Designing a minibinder against a DUF6848 domain-containing protein from Deinococcus

Target sequence, possibly one domain of the protein: MPEYSPEREDTQLSNQSRASFGGAHASIDGGNQPQTPSKPASAAPTTFAGVSKAKVTEWRSEYGDDRVKLLSVPIGSERQQFIVRGPSKGEYDRYLSEVAKSDRNFDRVNVATRNLFASCLLAPDIDTIRAIWERYPALTNTMTEPVMTMAGTDLEVREETF

Starting binder: DDDDDEEMRELKREARREFDRYIRRLRRYIDDDSDVIQMLRGLFRELMDDEDITPAEFKDEFRGLKFAMLAYLNLFRREKAKQ

A model of the two together, with the target as the first chain:
């Protein structure tokens, strides 16, 4: 039952386990069994923010290769992935109109910023992001920066590859 | 801790330089005593004087202020072009 041998580290160990800190891939070298391993190595992630590579390719074809960004931000020990596109001229013009109507109320300017982000968010659902902002308000403008950069401003945010 | 305090001081120095650059750009279109400039200066002062803010929070709030300054720049350019 050589699921272990070298494949034997199979399912049992896949979920370690703190032991995996020490490479609990125990004696994987199962040297007595130079058989062809049957289990492939861990594959690259198949989705980004819950979205397939094929869908991302469709969006890039639709909006432009440089107008779709795959991004992530730290949330505790994890990273939240999200995908945005650049705003259209109409979307950015609406944002400017909302800022002009803010009547010097910075809360309304912040609402305009969040509305622009929401219009450009491709994945995940906006309610997922709003829940994050309720818990981590210091991420709100940081996460919007790539949208503003694609609108033609000089803002920097780290981009992740998928 | 000294490294964290130095990080915050460096963030504030860069933010001051950046803020002043945006105000100079805005002054091409509006007077320094305008309601918009006074509001932006007030918001910047509150940000700079916040003793409890973390570096991450400072960066995020200053980004929001920059978005607003760029938005006003775009609005005033459009208004001038219509004249």
């Amino acid at each position: 039952m050589p699921e272990y041998s070298p494949e034997r580290e199979d399912t049992q160990l896949s979920n370690q386990s703190r032991a995996s800190f020490g490479g609990a891939h125990a004696s994987i070298d199962g040297g007595n069994q130079p058989q062809t391993p049957s289990k492939p190595a861990s594959a690259a992630p198949t989705t980004f923010a819950g979205v397939s590579k094929a869908k991302v390719t469709e969006w890039r074809s639709e909006y432009g290769d440089d107008r779709v960004k795959l991004l992530s931000v730290p949330i505790g020990s994890e990273r939240q992935q999200f995908i945005v596109r650049g705003p259209s001229k109409g979307e950015y013009d609406r944002y400017l109109s909302e800022v002009a109507k803010s009547d010097r109320n910075f809360d309304r300017v912040n609402v305009a910023t969040r509305n622009l982000f929401a219009s450009c968010l491709l994945a995940p659902d906006i309610d997922t992001i709003r829940a994050i902002w309720e818990r981590y308000p210091a991420l709100t403008n940081t996460m919007t920066e790539p949208v503003m950069t694609m609108a033609g401003t000089d803002l920097e945010v780290r981009e992740e590859t998928f | 801790d000294d490294d964290d305090d130095e990080e915050m001081r460096e963030l504030k120095r860069e933010a001051r330089r950046e803020f002043d650059r945006y105000i100079r750009r805005l002054r091409r279109y509006i007077d320094d005593d305008s309601d918009v400039i006074q509001m932006l200066r007030g918001l910047f002062r509150e940000l700079m004087d916040d003793e409890d803010i973390t570096p991450a929070e400072f960066k995020d709030e200053f980004r929001g202020l920059k978005f607003a300054m760029l938005a006003y720049l775009n609005l005033f350019r459009r208004e001038k072009a219509k004249q």

All structures and outcomes described here are computed predictions, not laboratory measurements.

The first trial is G64A+N74Q, in the binder's third helix. G64 only grazes target F106 and N141, while N74 hydrogen-bonds to target Y92 and rests against L96. Against the starting design, the pair likely ties on binding. The binder shifts, and A64 still makes only glancing contact. Q74 keeps the bond to Y92 and adds one to the backbone of target G152, so the longer amide seems an adequate substitute. The starting design remains the best design so far.

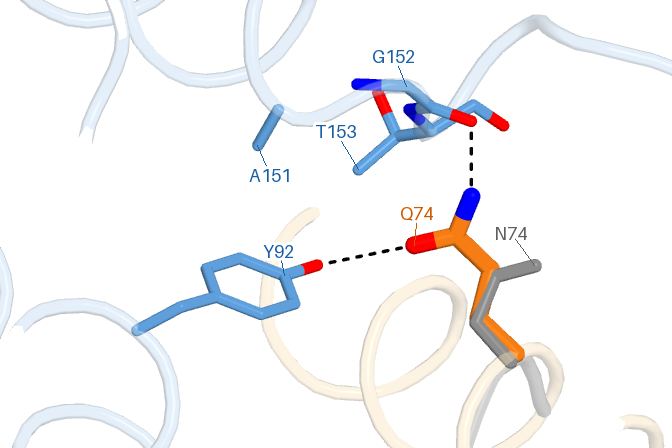
N74Q near target Y92, A151, G152 and T153, with the old binder laid onto the new pose, the old side chain gray, the new one orange and target residues blue. Throughout, dashed lines are the polar contacts of just the one model drawn; only those that persist from model to model count as bonds in the text.

Next comes F67N. The binder's F67 ring, also on the third helix, lies against target T113, N141, T144, E145 and M148. If tested, the edit should come out level with the best design so far. The smaller asparagine merely brushes this patch, but the binder moves and its first-helix residues Y22 and R25 engage target D154, which may compensate. The edit is not kept.

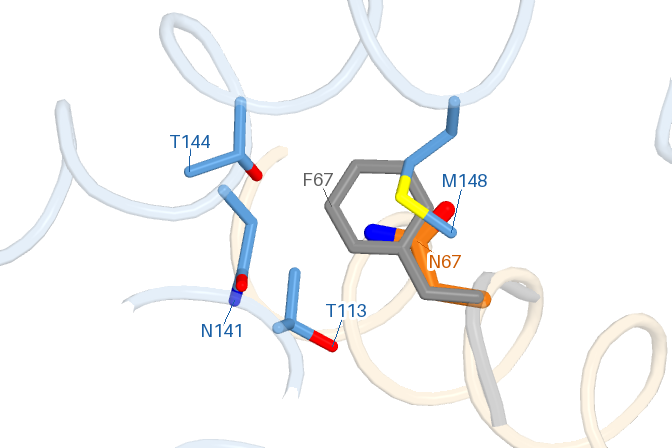
F67N near target T113, N141, T144 and M148, with the old binder laid onto the new pose.

F67L replaces the same ring with a branched hydrocarbon. It produces equivalent predicted binding and is also left behind. Leucine retains the packing against target E145 and M148, and binder Y22 and R25 again reach target D154. Broad as its footprint is, the ring appears replaceable.

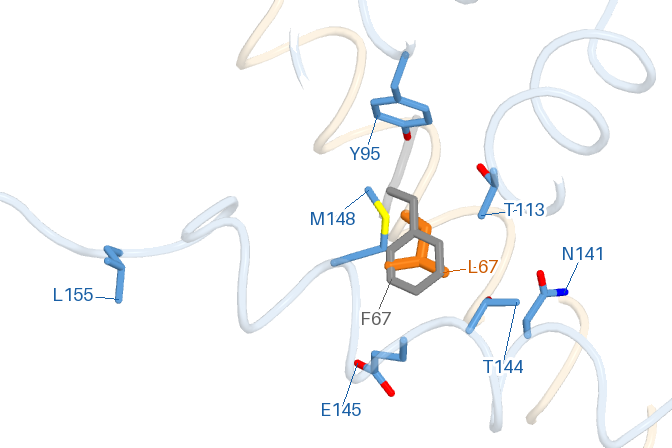
F67L among target Y95, T113, N141, T144, E145, M148 and L155.

N74L removes the binder amide that bonds to target Y92 and touches L96. The computed change in binding is a large decrease, and no reliable bound arrangement emerges. Since glutamine was tolerated here and leucine cannot hydrogen-bond through its side chain, I infer that the position prefers a polar group.

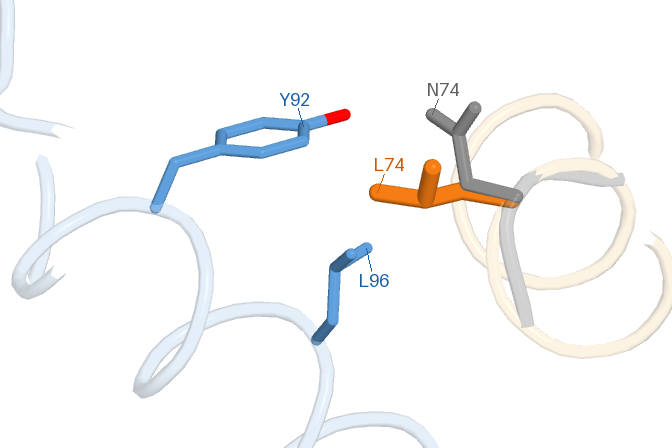
N74L near target Y92 and L96, with the variant laid onto the earlier design's pose.

Y72K+R78F alters the far end of the third helix, where binder Y72 leans on target V99 and R78 forms a salt bridge with target D93. The expected effect on affinity is severely detrimental, and the binder cannot be placed with confidence. One edit puts a charge beside a hydrophobic residue and the other takes away an acid's partner. Either could be responsible.

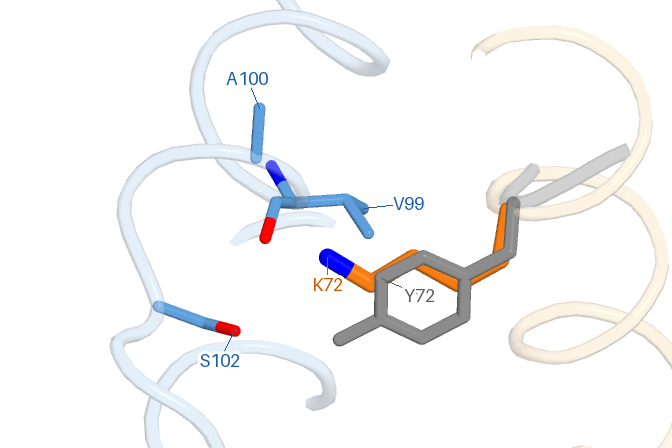
Y72K near target V99, A100 and S102, with the variant laid onto the earlier design's pose.

D60S+R78K changes that same arginine along with binder D60, which sits earlier in the helix, touching target A138 and hydrogen-bonding to N141 and T142, including their backbone. Against the best design so far, the pair likely loses on binding. S60 holds on to A138 and N141 but loses T142, and K78 finds no lasting partner despite keeping the positive charge. Both losses are plausible causes.

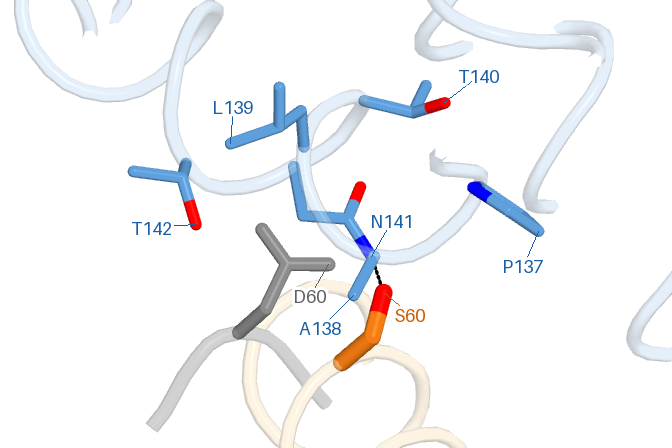
D60S beside target residues P137 through T142.

D60L changes the aspartate alone, putting a hydrophobic side chain against target A138, N141 and T142. If tested, it should fall far behind the best design so far. It yields no convincing complex. A carboxylate is well suited to accepting hydrogen bonds from backbone amides near the start of a target helix, and leucine probably covers those groups without satisfying them.

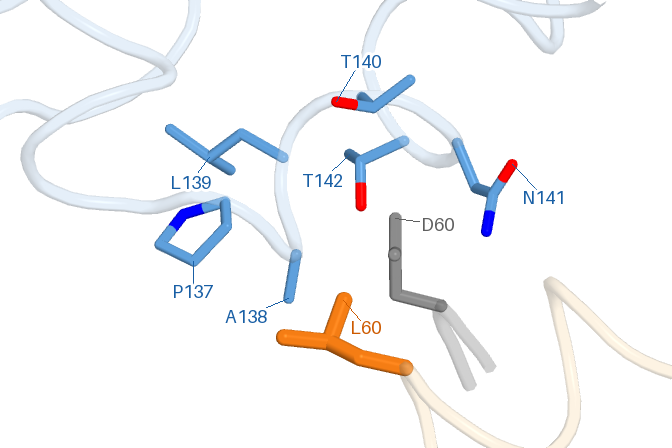
D60L beside target residues P137 through T142.

G64Y+F67N enlarges the binder glycine that skims target F106 and N141, while removing the ring that lies over T113 and M148. It produces much looser predicted binding, with the binder's position left uncertain. F67N alone was neutral, so suspicion falls on the tyrosine or the combination. Position 64 probably has room for alanine but not for a ring.

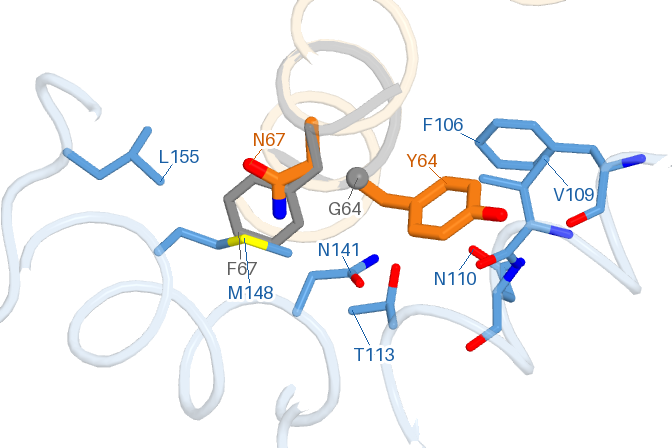
G64Y+F67N near target F106, V109, N110, T113, N141, M148 and L155, with the variant laid onto the earlier design's pose.

E18L falls in the binder's first helix, at a glutamate with no persistent target contact. The computed change in binding is a large increase, and this becomes the best design so far. The leucine makes no lasting contact either, but nearby Y22 now packs against and hydrogen-bonds to target D154, and R25 forms a salt bridge with it. Similar contacts accompanied the neutral edits at 67, so they cannot be the whole explanation. Leucine may steady the binder's own helical packing, though that is conjecture.

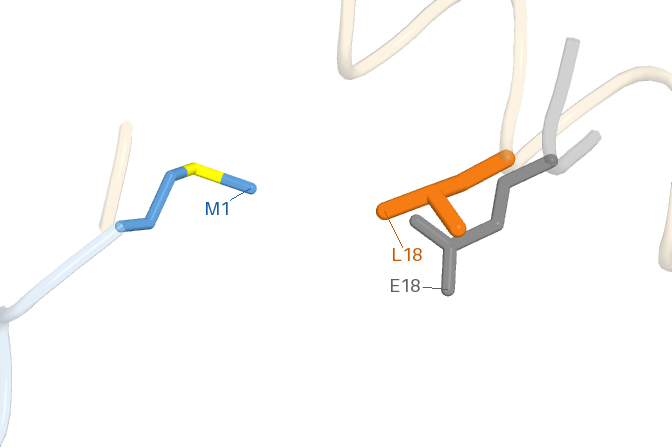
E18L, with target M1 drawn.

With L18 carried forward, the next trial is Y72F+L73I. Binder Y72 rests on target V99, and L73 has no regular target partner. The expected effect on affinity is detrimental. F72 still meets V99 and I73 stays out of contact, but binder N74 loses a hydrogen bond that it makes to the backbone of target T153 in the best design so far. The missing hydroxyl could matter, as could isoleucine's poorer fit to a helix.

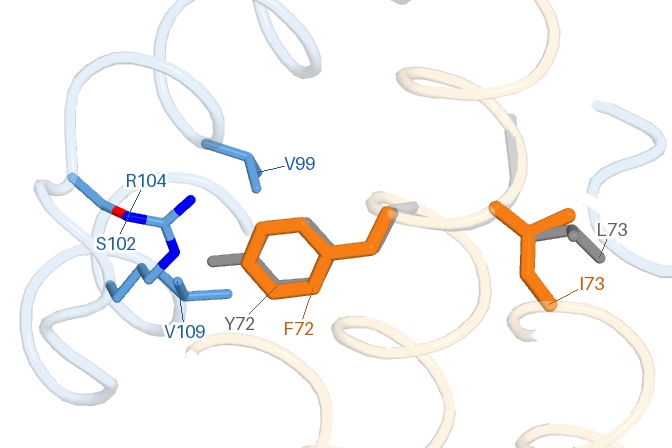
Y72F+L73I near target V99, S102, R104 and V109.

D1S+I37V changes the binder's first residue and one in its second helix, neither of which holds on to the target. The pair likely ties on binding with the best design so far. The replacements are equally uninvolved, consistent with mild changes outside the interface, and are not retained.

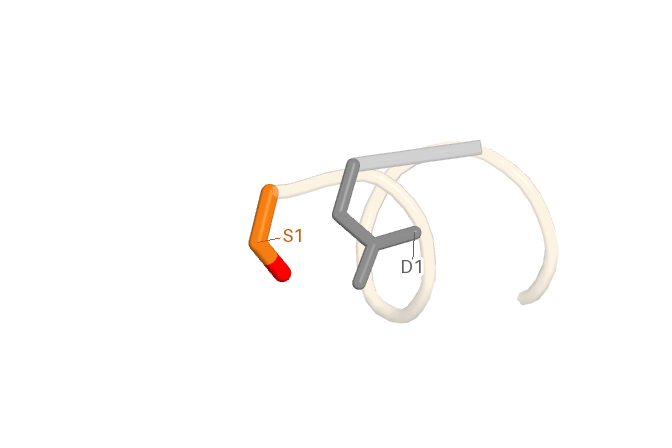
D1S, with no target residue close enough to be drawn.

Y22K+D60L replaces the binder tyrosine that contacts target D154 and the aspartate that bonds to target N141 and T142. If tested, it should come out far behind the best design so far. No dependable pose is found. D60L did this by itself earlier, so we learn little about lysine at 22, except that neither it nor L18 rescues the loss.

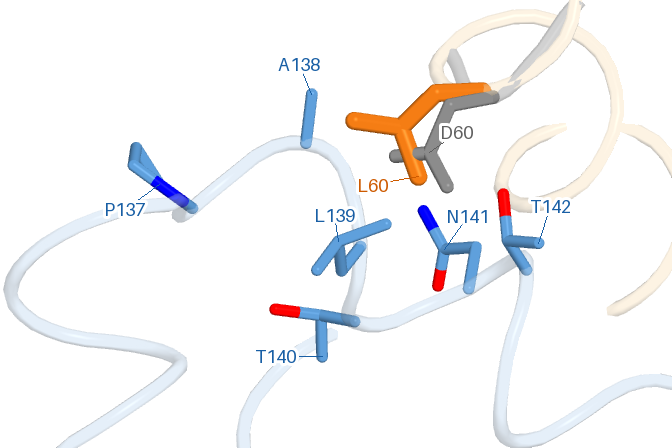
D60L beside target residues P137 through T142, with the variant laid onto the earlier design's pose.

R63M+L70F edits the middle of the third helix. Binder R63 lies against target N141, T142 and E145, with a hydrogen bond to T142, while L70 touches target T153 and D154. The pair produces tighter predicted binding and becomes the best design so far. M63 packs against N141 and E145, and F70 against T153. Yet the salt bridges from binder R25 to target D154 and binder K66 to target E145 disappear, as does Y22's packing on D154. A better hydrophobic fit may outweigh these losses, but the contacts do not show that, and neither edit can take sole credit.

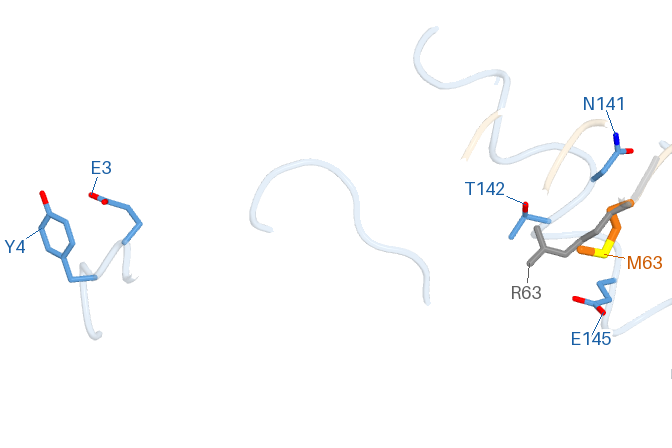
R63M near target E3, Y4, N141, T142 and E145.

On this new background, K66L replaces a third-helix lysine that now only skirts target E145 and D154. The computed change in binding is a large decrease. L66 has no sustained target contact, and the one gain is binder E57 touching target A138. So small a contact change hardly explains the drop, though a positive charge near two acids could help even without a stable salt bridge.

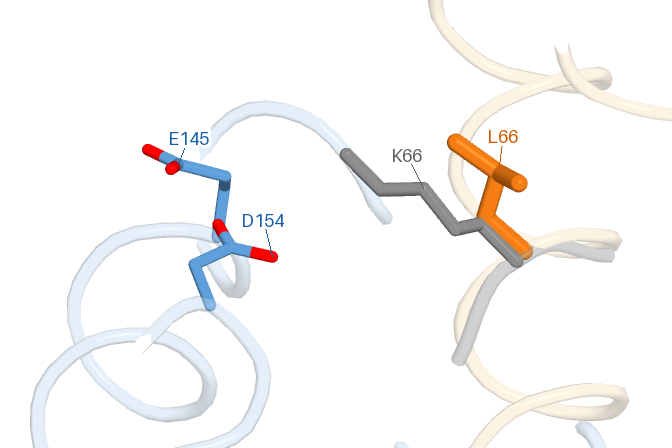
K66L near target E145 and D154.

E10R+M63R reverses a first-helix charge that has no target partner, and restores arginine where binder M63 meets target N141 and E145. No real effect on affinity is expected, and the pair is not kept. R10 stays uninvolved, while R63 regains its hydrogen bond to target T142 and forms a salt bridge with E145. Position 63 seems to accept either long side chain. That hints that F70 drove the earlier gain, although E10R clouds the comparison.

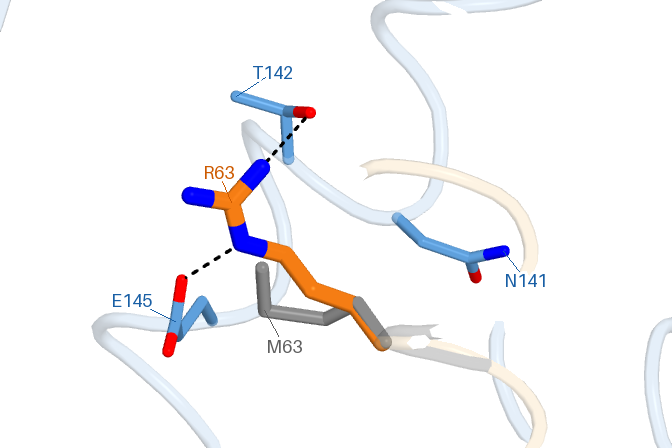
M63R near target N141, T142 and E145.

M63R+Y72F again replaces the methionine against target N141 and E145, and removes the hydroxyl from the binder tyrosine on target V99. Against the best design so far, it likely loses heavily on binding. R63 pairs with E145 and F72 still touches V99, but the binder shifts, and D35 in its second helix loses both packing and a salt bridge with target R104. Arginine at 63 was just tolerated, whereas both variants containing Y72F lose ground. The hydroxyl is therefore a suspect, although it was never removed alone.

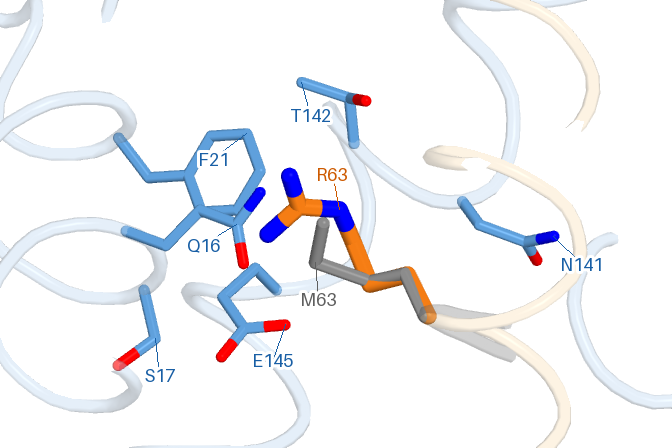
M63R near target Q16, S17, F21, N141, T142 and E145, with the old binder laid onto the new pose.

The best design overall carries E18L+R63M+L70F. It is predicted to bind far better than the starting design, with a confidently modelled interface.

Final binder: DDDDDEEMRELKREARRLFDRYIRRLRRYIDDDSDVIQMLRGLFRELMDDEDITPAEFKDEFMGLKFAMFAYLNLFRREKAKQ

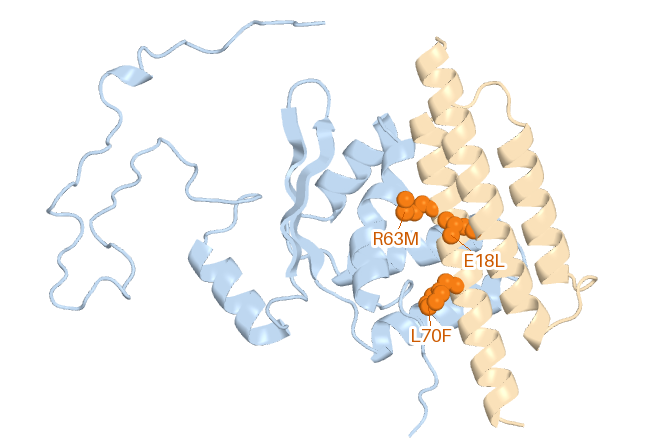
The whole final complex, with the target pale blue, the binder pale orange and the side chains that differ from the start as orange spheres.

For this target, the predictions favor a binder whose third helix combines hydrophobic packing with well-placed polar groups. They most clearly favor aspartate at 60, facing target N141 and T142, an amide at 74 near target Y92 and L96, and lysine at 66 near target E145 and D154. Leucine is disfavored at all three. Arginine at 78, paired with target D93, and tyrosine at 72, on target V99, also look worth preserving, though that evidence comes from paired edits.

The modelled packing runs from binder L43, L65 and A68 on target F106, through A71 and L75 around target V99, to F70 on target T153, while binder D35 and M39 hold target R104. Position 63 takes methionine or arginine, 67 tolerates smaller residues than phenylalanine, and 64 probably needs to stay small. The predictions also strongly favor leucine over glutamate at binder position 18, even though it has no lasting contact with the target.